The target was nuclear transport factor 2 from Cyanobacteriota.

Target sequence: MTVSQTIERPLAAIAQLGKSAEVVLRYFTLFNSGEYQQVADLFAIDGSLYPPFEAPVVGRDNIADYLIKEADGMTVSLLDAEVLSGECNCLQVNVRGSVTALVFKVKVVWCFVLTDDNKIESVRVDLVATLEELLRIRPQ

Starting minibinder sequence: QDLIEWAIDLLEEVIRENPNDQEAKEEALSIIFIKMMKESGGFSLPKRLNKDPRFQELIKKLQ

Structure prediction before any mutation:
Amino acid sequence: MTVSQTIERPLAAIAQLGKSAEVVLRYFTLFNSGEYQQVADLFAIDGSLYPPFEAPVVGRDNIADYLIKEADGMTVSLLDAEVLSGECNCLQVNVRGSVTALVFKVKVVWCFVLTDDNKIESVRVDLVATLEELLRIRPQ
Amino acid sequence: QDLIEWAIDLLEEVIRENPNDQEAKEEALSIIFIKMMKESGGFSLPKRLNKDPRFQELIKKLQ
């Protein structure tokens, strides 16, 4: 089974946010289809992907190479999205959801910054866990 | 290597202590993933854990 049902629900929510958020929907659709070069092509030419706990990946070629190497086998499920109005001429879109990677499922927040011409200037990927579980389950 | 053993021990404990609590088991997997991503700076440790036959036996119990 595909994840199209879960993506389609957030698609409706993001579509309500307007055409300028359309690139965010394309990011996740292409990501779940494994079309990583096409994901990278959504970025601005100097755009950046900020993976969790890693150095930023800058530029379309480097982003494509990173995703081909690291994202294979991952599937995204989206919960909701929110557009943040900033003081700059850029659009910020925060998306909540989860990533399934192998047997692991982890809550994720994606923080997109979009250019005026509907390209991804940056996206930061943050993994989220509950504080109570972190305090109970720590390596010695 | 220490983190692989830690993850297996943790998951065994969570399954034993919470036999009917699927959310606890899923949260444990989430915590294991986050800790391993932090430690390896990437996906290498979760991939190694996934290949461990002890881990695979535990995953069957999560069904």

All structures and binding outcomes here were computed predictions, not measurements.

## Design 1: R48K/N50D/E57K

In the binder's third helix, Asn50 rested against target Leu102. Neither its neighbor Arg48 nor Glu57, in the fourth helix, had a lasting contact. The predicted effect of R48K/N50D/E57K was to leave target engagement comparable to the starting design, which was kept.

Asp50 still met target Leu102, and both lysines stayed free. Aspartate is close to asparagine in shape, which may explain the tolerance.

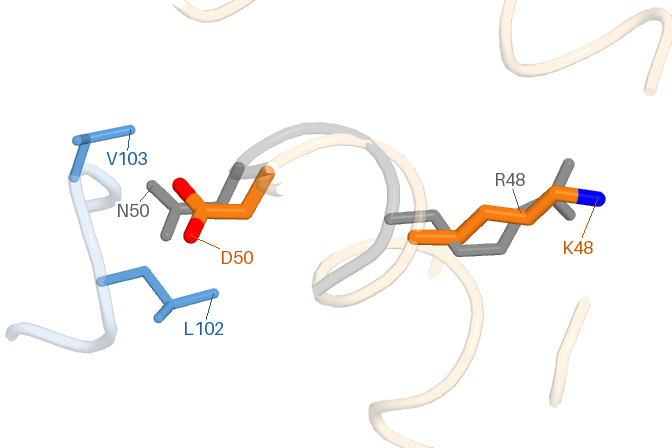
N50D and R48K near target Leu102 and Val103, with old side chains gray, new ones orange and target residues blue. Dashes in these pictures mark polar contacts in a single prediction; only those that persist from model to model count as bonds in the text.

## Design 2: E27Y/K38E/L49Y

In the second helix, binder Glu27 touched target Glu133 and Lys38 touched target Phe53. In the third, Leu49 lay against target Phe104. Modelled binding placed E27Y/K38E/L49Y below the starting design.

Tyr27 hydrogen-bonded to the backbone of target Glu133 and Leu134, and Glu38 still met Phe53. However, Tyr49 left Phe104, and binder Phe55 lost target Val103. The lost hydrophobic packing may have outweighed the new hydrogen bonds, though no change was isolated.

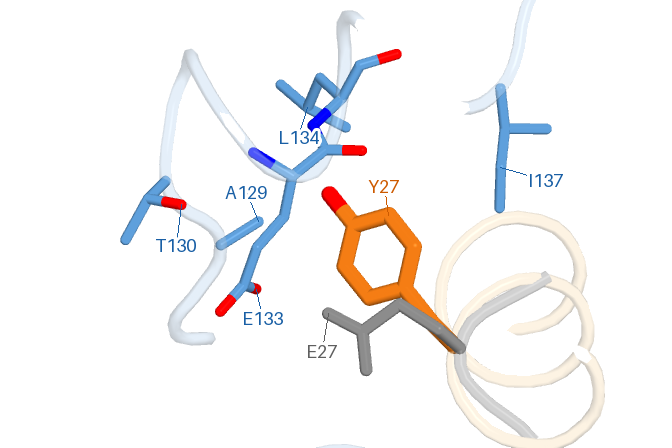
E27Y beside target Glu133, Leu134 and Ile137.

## Design 3: E27R/F33Y/F55Y

Binder Phe33, in the second helix, sat among target Ala101, Phe104 and Val106. Binder Phe55, in the fourth, met target Val103 and Phe104, and Glu27 met target Glu133. Once E27R/F33Y/F55Y was made, the predicted interaction was severely undermined.

The binder could not be placed reliably, so there were no new contacts to interpret. One possibility is that a tyrosine hydroxyl was costly to bury among nonpolar side chains.

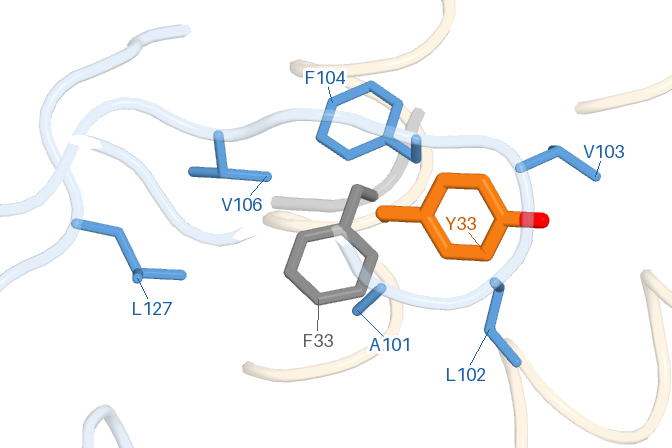
F33Y with target Ala101, Phe104 and Val106.

## Design 4: E27M/M37N/F43L

Binder Met37, in the second helix, contacted target Phe53 and Leu127, while Phe43, in the third, covered target Met74, Ala101 and Leu102. Binder Glu27 adjoined target Glu133. The variant E27M/M37N/F43L was predicted to lower affinity and was dropped.

Met27 added target Ile137, but Asn37 only grazed target Pro52, and Leu43 retained just Met74. Replacing a long, nonpolar methionine with a short amide was a plausible cause, although the other changes could have contributed.

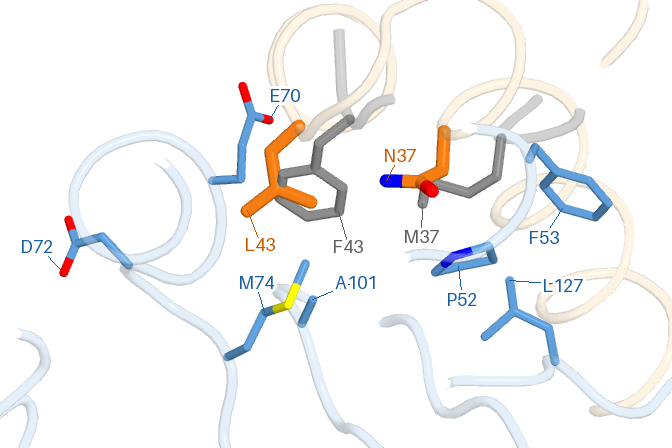
F43L and M37N with target Pro52, Phe53, Met74 and Leu127.

## Design 5: L29A/G42N/N50I

Binder Leu29, in the second helix, leaned on target Phe104. Gly42, in the following loop, skimmed target Glu54, and Asn50 met target Leu102. The computed effect of L29A/G42N/N50I was sharply reduced engagement relative to the starting design.

Ala29 and Asn42 kept the same partners, and Ile50 even added Phe104, so the contacts did not explain the drop. Alanine buries less surface than leucine, which may have played a part.

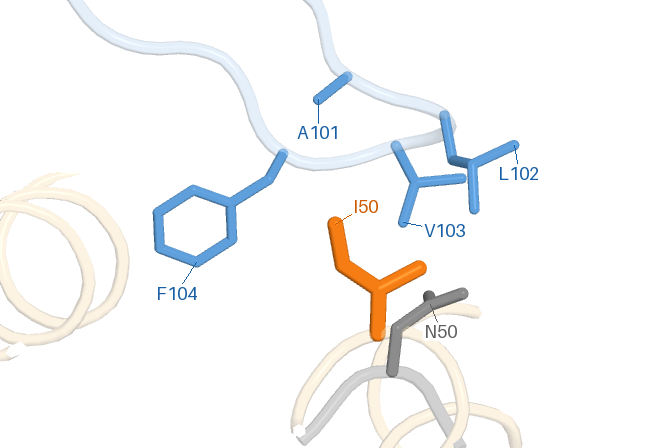
N50I beside target Leu102 and Phe104.

## Design 6: I31V

Binder Ile31, in the second helix, lay against target Glu133 and Ile137. Predicted binding put I31V level with the starting design, which stayed in place.

Valine, shorter by one carbon, only brushed those residues. Close packing here therefore seemed to contribute little.

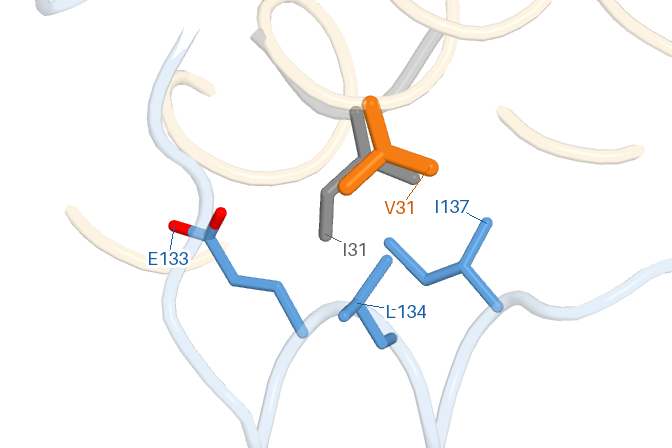
I31V near target Glu133, Leu134 and Ile137.

## Design 7: E27Q

Binder Glu27 sat against another acidic residue, target Glu133. Once E27Q removed the binder's charge there, the modelled interaction was about as strong as before, and the change was not adopted.

Gln27 made only glancing contact with target Glu133 and Arg136. Any repulsion between the original glutamates was probably minor.

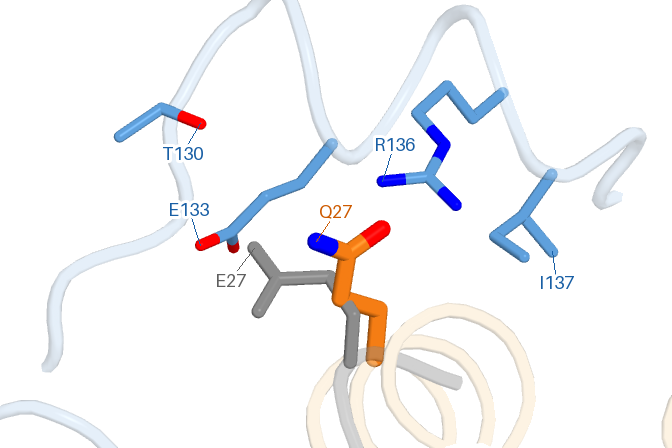
E27Q near target Glu133 and Arg136.

## Design 8: E27K

This change reversed the charge of binder Glu27, opposite target Glu133. The variant E27K was predicted to preserve affinity and did not displace the starting design.

Lys27 formed a salt bridge with Glu133. Such pairs often gain little at a surface, where both charges are already well solvated by water, and that may have applied here.

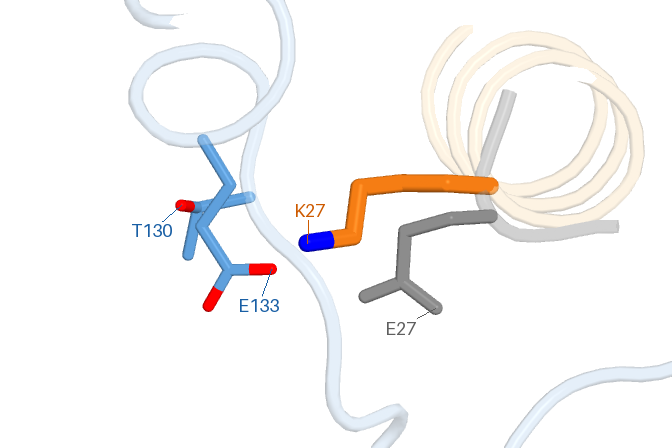
E27K beside target Thr130 and Glu133.

## Design 9: L10P/I34T/L49F

Binder Ile34, in the second helix, nestled among target Phe53, Val106, Leu127 and Ala129. Binder Leu10, in the first, touched target Ile137, and Leu49 touched target Phe104. The predicted effect of L10P/I34T/L49F was reduced engagement.

Thr34 kept only Phe53 and Leu127, while Pro10 and Phe49 had no lasting contacts. A new salt bridge from binder Lys47 to target Glu70 evidently did not compensate. Each change was suspect: proline disrupts helices, threonine brought polarity to a nonpolar patch, and phenylalanine at 49 lost Phe104 just as tyrosine had.

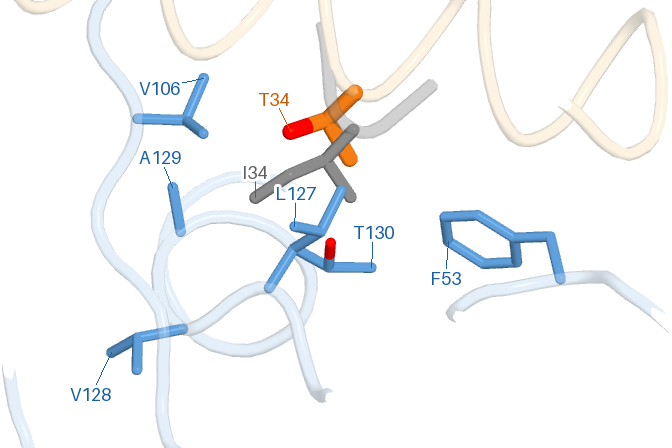
I34T among target Phe53, Val106, Leu127 and Ala129.

## Design 10: L10A/L29F/I31V

Binder Leu10 and Ile31 both contacted target Ile137, with Ile31 also reaching target Glu133, and binder Leu29 met target Phe104. Computed binding placed L10A/L29F/I31V level with the starting design, which remained the best design so far.

Phe29 spanned target Val103 and Phe104, Val31 stayed in contact, and Ala10 disengaged. Elsewhere, binder Lys47 paired with target Glu70, while Met37 lost target Leu127. Gains and losses may have balanced, and position 29 appeared to have room for a ring.

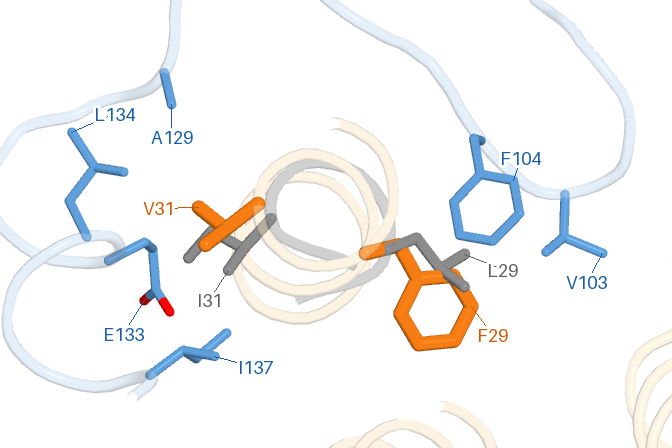
I31V and L29F with target Val103, Phe104, Glu133 and Ile137.

## Design 11: I31A

This change removed most of the binder Ile31 side chain that met target Glu133 and Ile137. With I31A made, the predicted interaction was preserved, and the starting design was again retained.

Ala31 had no persistent partner. Together with I31V, this suggested that a residue can touch the target without doing much to hold it.

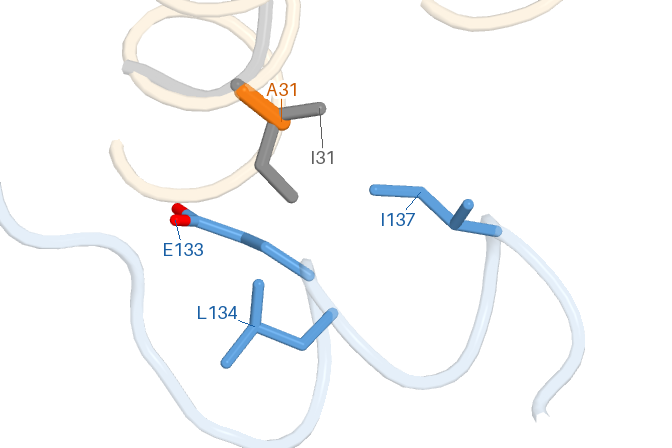
I31A near target Glu133, Leu134 and Ile137.

## Design 12: K35Y/K38R/G42S

In the binder's second helix, Lys35 had no regular partner and Lys38 lay on target Phe53. Loop residue Gly42 lightly touched target Glu54. The variant K35Y/K38R/G42S was predicted to enhance affinity, and all three changes were carried forward.

Tyr35 reached target Leu134 and Pro139. Arg38 kept Phe53, although it came near the like charge of target Arg138, and Ser42 grazed target Glu54 and Glu70. Aromatic rings sit well against proline and leucine, making Tyr35 a plausible contributor, but the gain could be assigned only to the group.

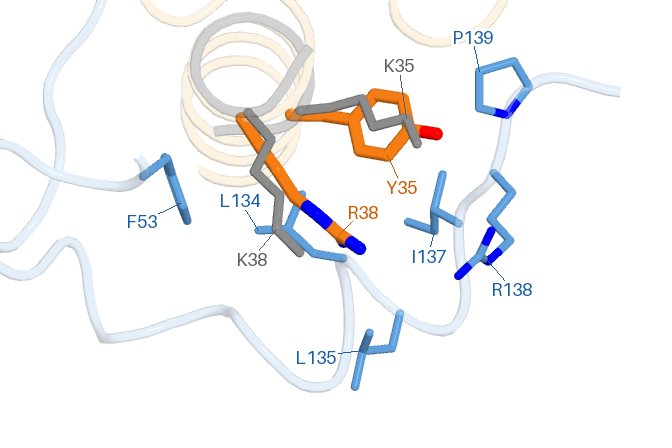
K35Y and K38R with target Phe53, Leu134, Arg138 and Pro139.

## Design 13: Q1N/K47Y/N50F

Gln1, at the binder's tip, touched target Gln140. In the third helix, Lys47 brushed target Leu102 and Asn50 rested on it. The modelled effect of Q1N/K47Y/N50F was engagement comparable to the best design so far, and the changes were set aside.

Asn1 lost its contact, Tyr47 remained marginal, and Phe50 met target Val103 as well as Leu102. The extra nonpolar contact brought no evident net benefit.

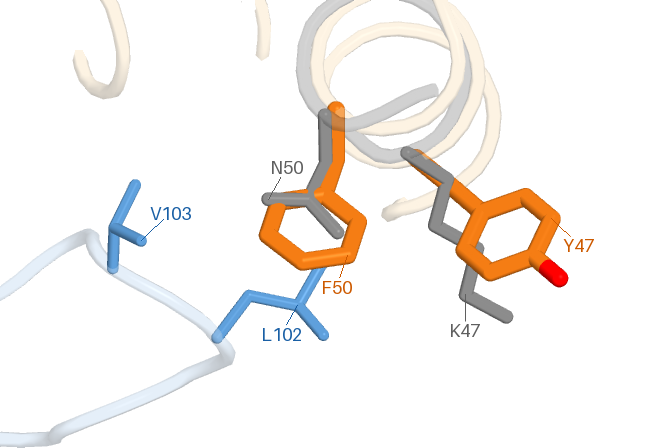
N50F and K47Y beside target Leu102 and Val103.

## Design 14: F43I

In the best design so far, binder Phe43 contacted target Met74, Ala101 and Leu102, and its backbone hydrogen-bonded to target Glu70. Predicted binding placed F43I above that design, and the change was kept.

Ile43 retained the hydrogen bond and Met74, gave up Ala101 and Leu102, and settled against Glu70, to which binder Ser42 also hydrogen-bonded. A compact, beta-branched side chain may have seated this segment better. Leucine had appeared here only alongside other changes, so it could not show whether smaller size alone was enough.

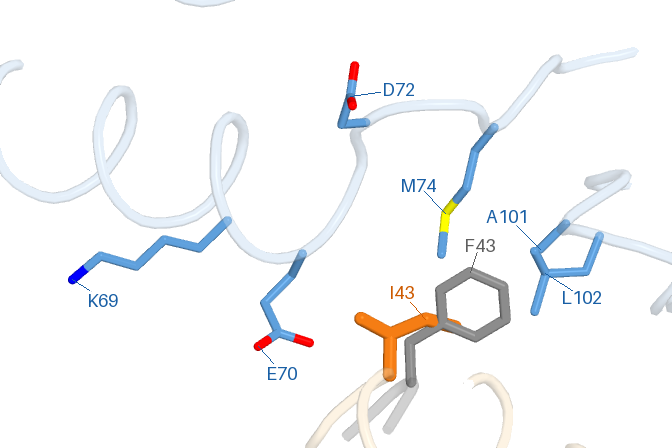
F43I with target Glu70, Met74, Ala101 and Leu102.

## Design 15: A24V/L29A/S30D

Along the binder's second helix, Ala24 had no lasting contact, Leu29 met target Phe104, and Ser30 skimmed target Lys105 and Val106. Once A24V/L29A/S30D was made, the computed interaction was much weaker than in the best design so far.

Val24 stayed free, and Asp30 hydrogen-bonded to the Lys105 backbone, but Ala29 scarcely reached Phe104. Binder Ser42 lost its hydrogen bond to target Glu70, and Ile43 its packing against target Glu70 and Met74. L29A had now featured in two large drops, though never alone, and partly burying a charge at 30 could also have been costly.

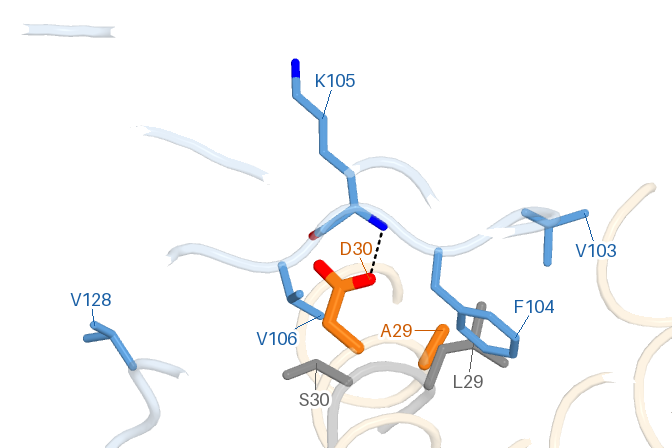
S30D and L29A near target Phe104, Lys105 and Val106.

## Design 16: N50L

Binder Asn50, against target Leu102, was exchanged for a nonpolar residue of similar size. The variant N50L was predicted to lower affinity greatly and was not kept.

Leu50 touched target Leu102 and Val103, while binder Phe55 lost Val103, so leucine may have displaced a useful neighbor. Phenylalanine at 50 had reached Val103 without that loss and been tolerated, which suggested a problem of shape more than hydrophobicity.

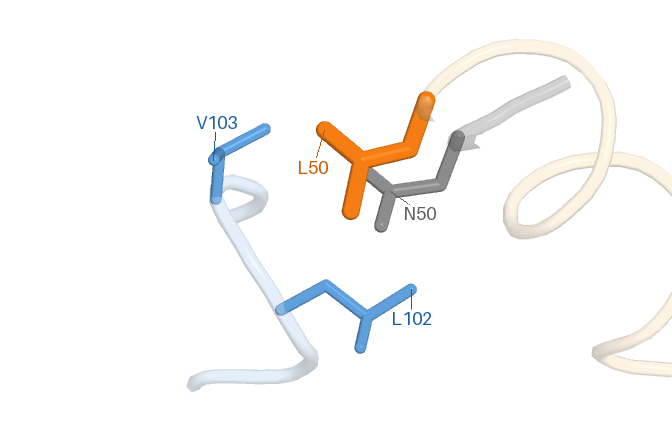
N50L beside target Leu102 and Val103.

## What the predictions favored

The best design overall was design 14, which carried K35Y/K38R/G42S/F43I. It had a confidently modelled interface and was predicted to bind better than the start.

Final sequence: QDLIEWAIDLLEEVIRENPNDQEAKEEALSIIFIYMMRESGSISLPKRLNKDPRFQELIKKLQ

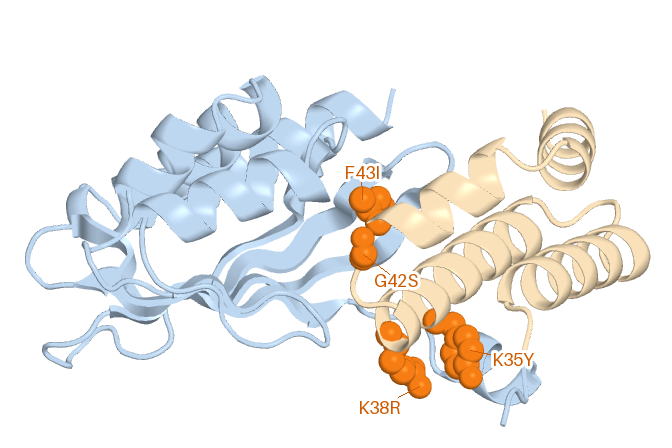
The final complex, with the target pale blue, the binder pale orange and the K35Y/K38R/G42S/F43I side chains as orange spheres.

The predictions favored a largely nonpolar binding face. Binder Leu29, Phe33, Pro46, Leu49, Phe55 and Ile59 covered the target strand around Val103 and Phe104. Binder Ile34, Met37 and Arg38 gathered at target Phe53, with Ile34 also reaching target Leu127 and Ala129. The preferred design added isoleucine at 43 against target Glu70 and Met74, the only gain traced to a single change. It also had an aromatic residue at 35 against target Pro139 and a small hydrogen-bonding residue at 42 beside Glu70, both introduced together with Arg38.

Binder position 50 was best left as asparagine. Aspartate and phenylalanine were tolerated in combinations, whereas leucine alone, and isoleucine in combination, fared very poorly. On the less certain evidence of grouped changes, the predictions also disfavored alanine at 29, short polar residues at 34 and 37, aromatic rings at 49, tyrosine at 33 and 55, aspartate at 30 and proline at 10. Near target Glu133, neutralizing or reversing the charge at binder position 27, or trimming position 31, made little difference to predicted binding.